# Reading a Nanobody Interface on YybR, One Mutation at a Time

## Where the starting design sits

The target is YybR, a putative HTH-type transcriptional regulator; the chain shown may be one domain of it. The binder is a nanobody, which meets its target through three loops: CDR1, CDR2 and CDR3.

Target sequence: MTVAETKVKAAREREEACLTPCPIERGMRIIGGKWKGSILWHLQDGPMRFNELTRQLGGASKKMVDQRLKEMEQQGLVSRHVLSTRPIAVAYEITEFGRSSLAVLDQLRAWAEQHQL

Starting binder sequence: QVQLQESGGGLVQAGGSLRLSCAASGRDVKIYTSGWFRKAPGKEREFVAAIGLRRGITYYADSVKGRFAFSRDNAKNTVYLQMNSLKPEDTAVYYCVADNLAILSMYREEDFAYWGQGTQVTVSS

Every pose and every outcome below is computed by a structure prediction model; none has been confirmed by experiment. Residues are numbered sequentially along each chain shown, not by an antibody scheme.

The predicted contact area on the target has three parts: a helix containing H42, Q44 and D45, the loop from G46 to R49 that follows it, and a second helix containing E52, R55 and Q56. In CDR1, the binder's Y32 rests against G46 and P47. In CDR2, the binder's R54 lies over D45 but near R99, which carries the same charge, while the binder's R55 forms a salt bridge with D45. CDR3 covers the rest. L101 nestles against P47, R49 and A91, and A102 pairs backbone to backbone with P47. L104 touches M48 and Q56, S105 hydrogen-bonds to E52 and the target's R55, and M106 leans on that same target R55.

Each step mutates the parent sequence, meaning the best design so far. Try to answer each question before reading its result.

## CDR3 over the E52 helix

Step 1. After R to Y at position 54, L to Q at position 101 and S to I at position 105, does the binder bind the target more or less avidly?

Result: Less avidly, according to the prediction, so the parent sequence stays as it was. In the parent, R54 lies over D45, L101 fills an apolar spot by P47, and S105 hydrogen-bonds to E52 and the target's R55. The model cannot place any of the three new side chains with confidence. One plausible factor is that I105 has no hydroxyl to offer those polar neighbors, but the three mutations cannot be separated here.

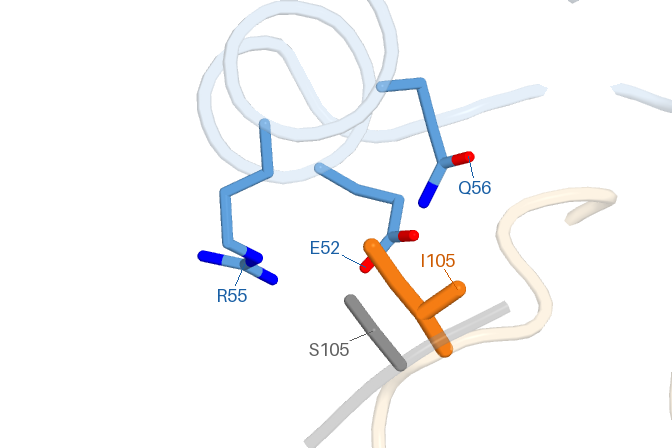
S105I laid onto the earlier design's pose, with the old side chain in gray, the new one in orange and target residues E52, R55 and Q56 in blue. In every panel, a dashed line is a polar contact in that particular model; the description keeps to bonds found in a majority of the models.

Step 2. Do L to R at position 104 and S to G at position 105 together improve complementarity at the interface with the target?

Result: No, predicted binding worsens, and the parent sequence is kept. L104 touches M48 and Q56, and its backbone hydrogen-bonds to E52; S105 sits next to it with its own bonds to E52 and the target's R55. Neither replacement is placed reliably. Glycine has no side chain to hydrogen-bond with, which may contribute, though the pair does not show which mutation matters.

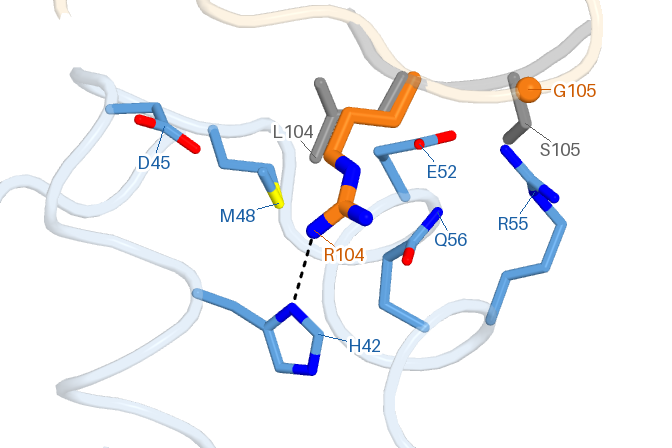
Close-up of L104R and S105G with target residues H42, D45, M48, E52, R55 and Q56.

Step 3. Next in the panel is a single mutation: does L to I at position 104 make the binder stick better to the target?

Result: No, it is predicted to make binding worse, and the parent sequence stands. Leucine and isoleucine are equally greasy and the same size, so the loss cannot come from polarity. The difference is shape: isoleucine branches closer to the backbone, and that may suit the spot beside M48 and Q56 less well. The new side chain has no trustworthy pose, so this remains a guess.

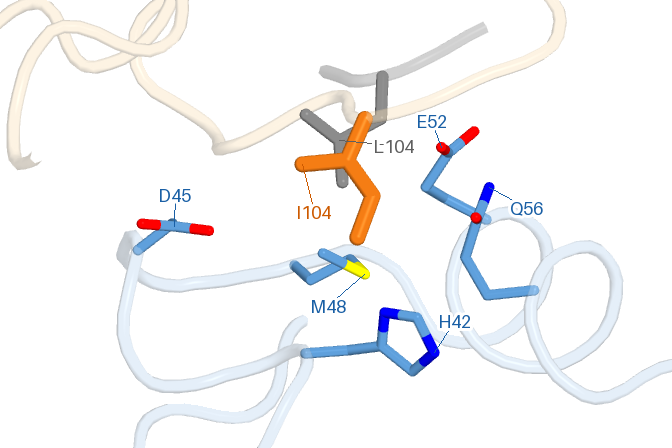
Close-up of L104I with target residues H42, D45, M48, E52 and Q56.

Step 4. Would S to T at position 105 be a gain or a loss for binding to the target?

Result: A loss, by prediction, and the parent sequence is unchanged. Threonine keeps serine's hydroxyl and adds one methyl group. Because this mutation stands alone, the drop belongs to it. The extra bulk may fit poorly between E52 and the target's R55, but the model does not settle on a position for T105 that would show this.

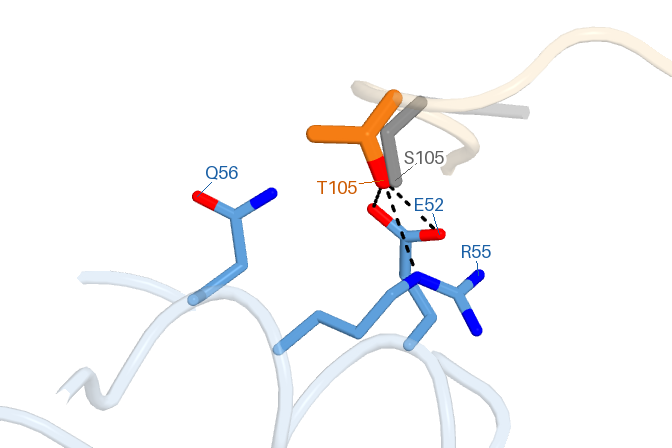
Close-up of S105T with target residues E52, R55 and Q56.

## CDR2 beside D45

Step 5. Following G to L at position 52, how does the binder compare with the running best in its binding to the target?

Result: It is predicted to bind better, and it becomes the new parent sequence. G52 makes no steady contact with the target, whereas L52 rests against D45. Nearby, the binder's R54 now reaches the backbone of Q44 and lies against R99, and the binder's R55 also touches D45; L101 gives up its contact with A91. The likely reason is simple: a side chain now covers surface that glycine left bare.

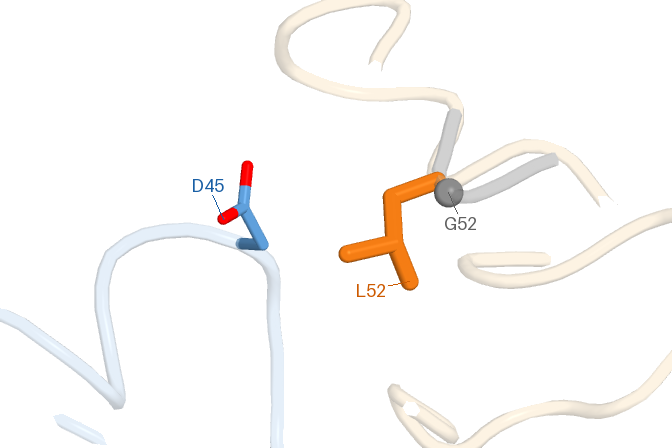
Close-up of G52L with target residue D45.

Step 6. With R to G at position 55 and L to I at position 104, does the binder hold the target more or less avidly?

Result: Much less avidly, the model predicts, so the parent sequence is retained. The binder's R55 lies along Q44 and D45 and forms a salt bridge with D45. Glycine can do neither, and losing that charge pairing probably hurts. L104I is in the same design, however, so the size of the drop cannot be assigned to position 55 alone. Neither new residue is confidently placed.

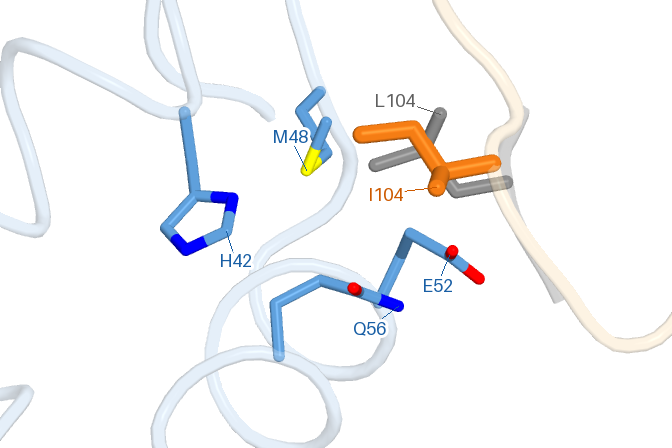
Close-up of L104I with target residues H42, M48, E52 and Q56.

Step 7. Does R to W at position 54 improve complementarity at the interface with the target?

Result: No, binding is predicted to worsen, and the parent sequence remains. R54 hydrogen-bonds through its side chain to the backbone of Q44 and lies over D45 and R99. Tryptophan is large and aromatic but carries no charge, so it cannot answer the acidic D45 as arginine does. That is a reasonable inference only, since W54 has no dependable pose.

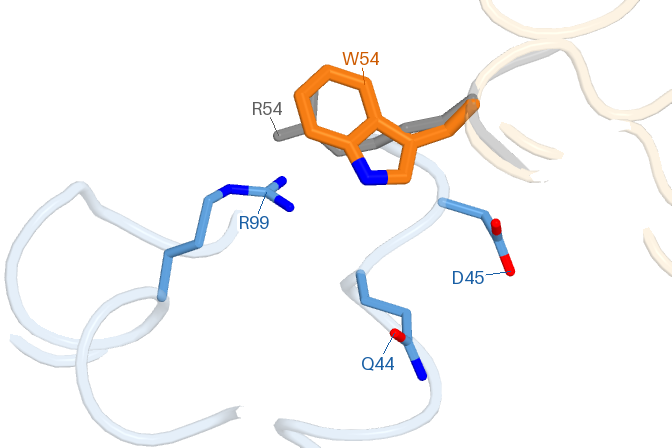
Close-up of R54W with target residues Q44, D45 and R99.

## CDR3 from the P47 loop to the E52 helix

Step 8. Here is another single mutation to judge: does L to D at position 101 make the binder stick better to the target?

Result: No, it is predicted to make binding far worse, and the parent sequence is kept. L101 sits against P47 and R49. Aspartate is smaller and charged, and although R49 is positive, that possible attraction evidently does not rescue the design in the model. Putting a charge where a greasy side chain met proline is the likely cost. The pose of D101 itself is uncertain.

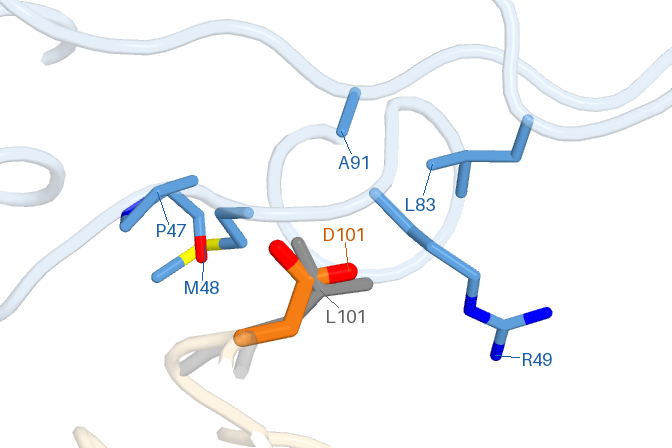
L101D laid onto the earlier design's pose, with target residues P47, M48, R49, L83 and A91.

Step 9. Would L to R at position 104, this time by itself, be a gain or a loss for binding to the target?

Result: A large gain, by prediction, and this design becomes the parent sequence. L104 touches only M48 and Q56. R104 keeps both, adds H42 and D45, hydrogen-bonds to the backbone of H42 and forms a salt bridge with D45; its own backbone still bonds to E52. A long polar side chain probably suits this mixed surface. In Step 2 the same mutation came with S105G and lost, which casts suspicion on G105, but that parent also lacked L52.

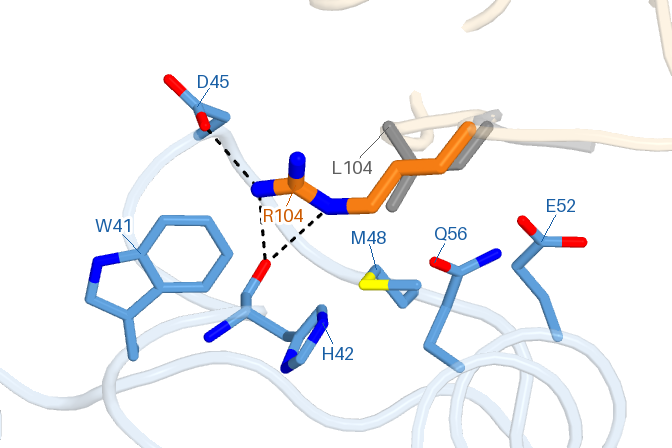
Close-up of L104R with target residues W41, H42, D45, M48, E52 and Q56.

Step 10. Following I to M at position 103, how does the binder compare with the running best in its binding to the target?

Result: It is predicted to bind worse, so the parent sequence carries on. Both I103 and M103 only graze E52. The visible change is next door, where R104 loses its hydrogen bond to the backbone of H42 and its contact with that residue, while A102 gains a touch on D45. The more flexible methionine may disturb its neighbor's placement.

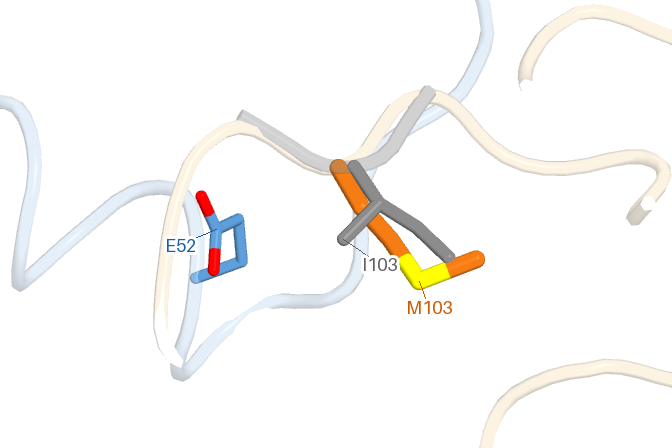
Close-up of I103M with target residue E52.

Step 11. After L to W at position 101, does the binder bind the target more or less avidly?

Result: Far less avidly, on this prediction, and the parent sequence is unchanged. L101 lies against P47, R49 and A91. Tryptophan is also apolar, so greasiness alone is not enough here; its much greater size is the likely problem. The model finds no secure position for it.

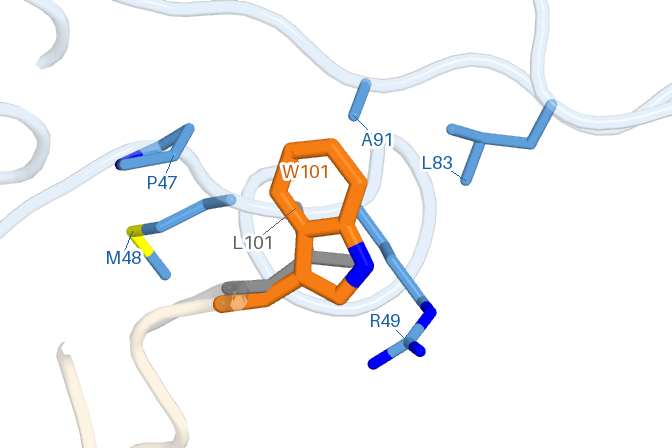
Close-up of L101W with target residues P47, M48, R49, L83 and A91.

Step 12. Do R to Q at position 55 and N to H at position 100 together improve complementarity at the interface with the target?

Result: No, predicted binding worsens greatly, and the parent sequence stays. Q55 still lies against Q44 and D45, but a hydrogen bond to D45 replaces the salt bridge. Losing the positive charge is a likely cause. Position 100 has only a marginal contact with P47 before and after, yet N100H cannot be cleared of blame. R104 also loses its bond to the backbone of H42.

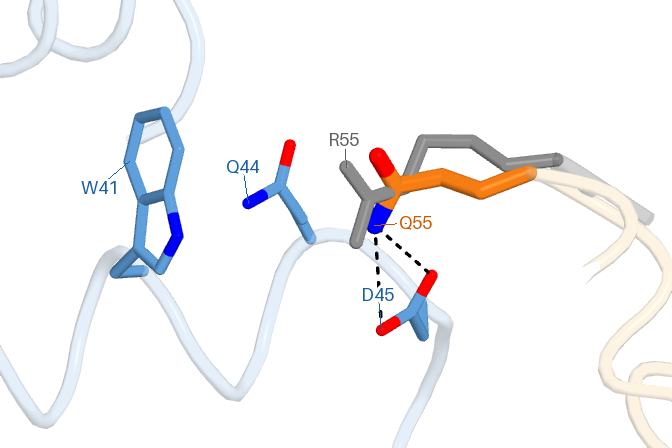
Close-up of R55Q with target residues W41, Q44 and D45.

Step 13. The next pair reverses one charge and removes another: do R to E at position 104 and D to M at position 111 make the binder stick better to the target?

Result: Yes, binding is predicted to improve, and the pair enters the parent sequence. E104 gives up the salt bridge with D45 but hydrogen-bonds to the side chain of H42 and still touches H42, M48 and Q56. D111 had a salt bridge with R49; M111 instead rests against E52. On paper two charge pairings vanish, so the contacts do not explain the gain, and neither mutation can be credited on its own.

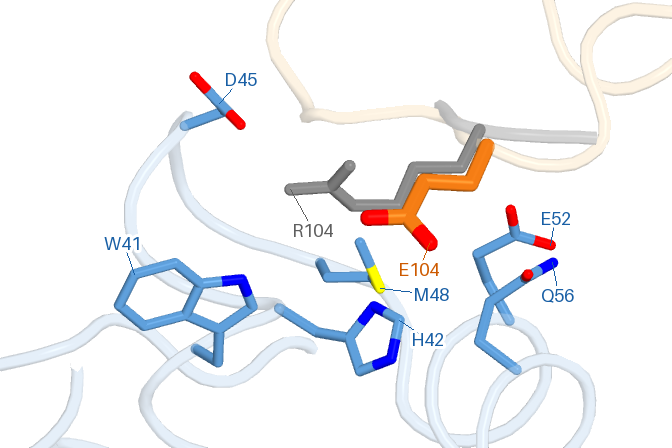
Close-up of R104E with target residues W41, H42, D45, M48, E52 and Q56.

Step 14. Would E to K at position 104, Y to F at position 107 and M to D at position 111 be a gain or a loss for binding to the target?

Result: A gain, the model predicts, and all three are carried forward. K104 hydrogen-bonds to both the backbone and the side chain of H42 and forms a salt bridge with D45, where E104 had none. Position 107 has no steady target contact either way, and the restored D111 has none now. Opposite charges meeting at D45 may help, but the three mutations arrive together and the credit stays shared.

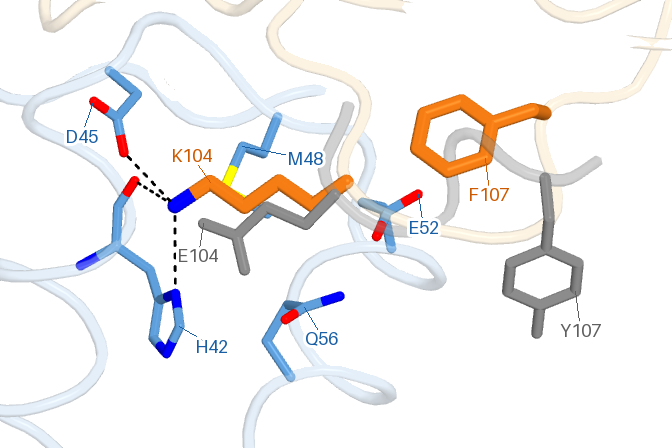
Close-up of E104K and Y107F with target residues H42, D45, M48, E52 and Q56.

## The loops around D45 and P47

Step 15. Following Y to K at position 32, how does the binder compare with the running best in its binding to the target?

Result: It is predicted to bind far worse, and the parent sequence is kept. Y32 and K32 are both modelled against G46 and P47, so the list of contacts does not explain the drop. What changes is their quality: a flat aromatic ring gives way to a flexible charged chain, probably a poorer partner for proline.

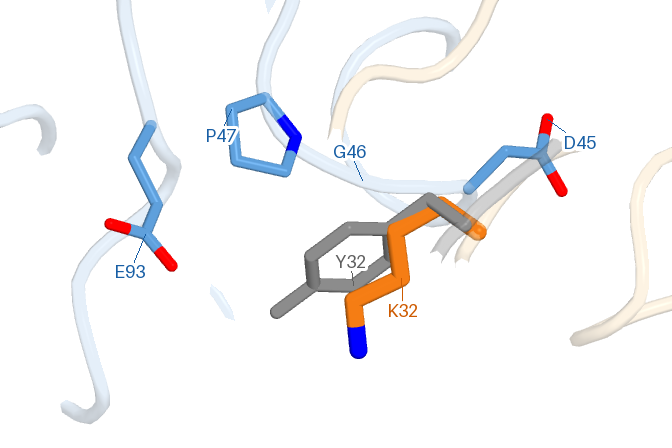
Close-up of Y32K with target residues D45, G46, P47 and E93.

Step 16. With Y to F at position 32, R to A at position 54 and S to P at position 105, does the binder grip the target more or less avidly?

Result: Far less avidly, by prediction, so the parent sequence remains. F32 keeps the contacts with G46 and P47, and A54 still touches D45 but without a charge. P105 loses the hydrogen bonds to E52, although its backbone is modelled bonding to the target's R55 and Q56. Lost polar and charged contacts probably matter, but the share of each mutation is unknown.

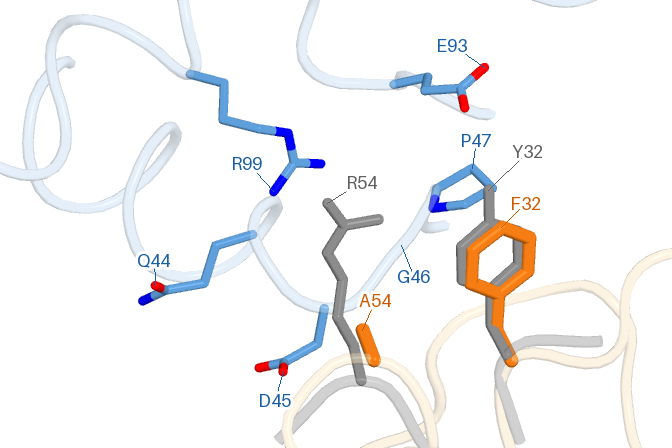
Close-up of Y32F and R54A with target residues Q44, D45, G46, P47, E93 and R99.

Step 17. Does R to K at position 54 improve complementarity at the interface with the target?

Result: No, predicted binding is about the same, and the parent sequence is left as it is. K54 lies over D45 and near the like-charged R99, just as R54 does. Keeping the positive charge is the likely reason so little changes.

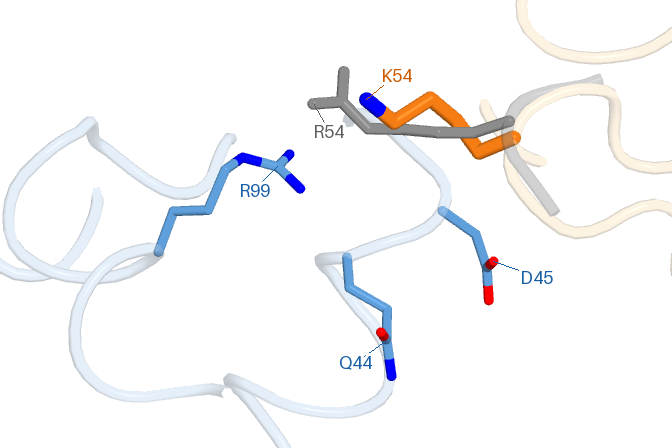
Close-up of R54K with target residues Q44, D45 and R99.

Step 18. Consider a bulkier set: do I to P at position 57, L to W at position 101 and K to W at position 104 make the binder stick better to the target?

Result: No, they are predicted to make binding far worse, and the parent sequence stands. I57 has only a slight contact with D45, but L101 lies against P47 and R49, and K104 holds H42 and D45. Tryptophan cannot form K104's salt bridge, a probable part of the loss. None of the new residues is placed with confidence, and the mutations cannot be told apart.

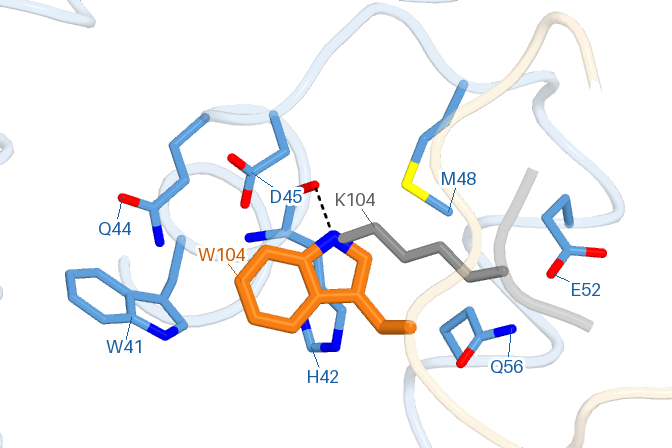
Close-up of K104W with target residues W41, H42, Q44, D45, M48, E52 and Q56.

## What this target wants from a binder

The best design overall is the one reached in Step 14. It differs from the start by G to L at position 52, L to K at position 104 and Y to F at position 107, and it is predicted to bind far better than the start.

Final binder sequence: QVQLQESGGGLVQAGGSLRLSCAASGRDVKIYTSGWFRKAPGKEREFVAAILLRRGITYYADSVKGRFAFSRDNAKNTVYLQMNSLKPEDTAVYYCVADNLAIKSMFREEDFAYWGQGTQVTVSS

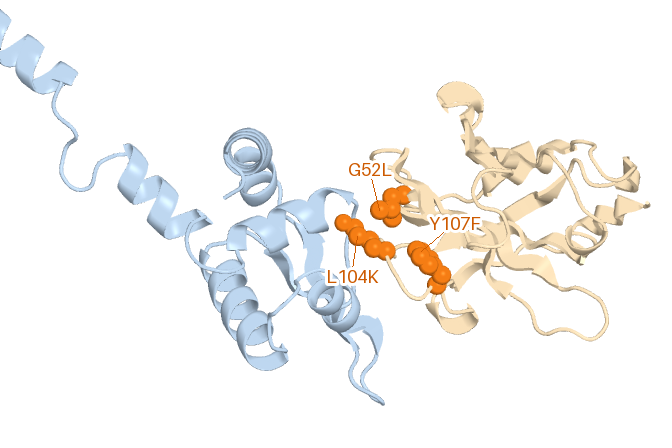
The whole final complex, with the target in pale blue, the binder in pale orange and the side chains that differ from the start as orange spheres.

The predictions favor positive charge around D45. At position 54, lysine serves about as well as arginine, while tryptophan loses. At position 55, arginine forms a salt bridge with D45, and both designs that replace it fall far behind, though each carries a second mutation. At position 52, leucine is favored over glycine, which leaves D45 uncovered.

Position 104 favors a long side chain that can reach H42. Arginine alone is a large gain over leucine, and isoleucine alone is a loss. Lysine sits in the best design, but it was never compared with arginine by itself, and glutamate's success alongside D111M warns against reducing this position to charge.

Against P47, the predictions favor a medium-sized apolar residue at position 101: aspartate and tryptophan each lose heavily on their own. Position 32 favors tyrosine over lysine, while phenylalanine remains untested alone. Beside E52 and the target's R55, serine at position 105 is best kept, since even threonine costs binding in the model. At position 103, isoleucine is favored over methionine.

What to avoid, then, is charge or excess bulk at position 101, loss of positive charge at position 54 and probably at position 55, and changes to the small hydroxyl residue at position 105. The roles of positions 57, 100, 107 and 111 remain open, because their mutations were only ever tried in company.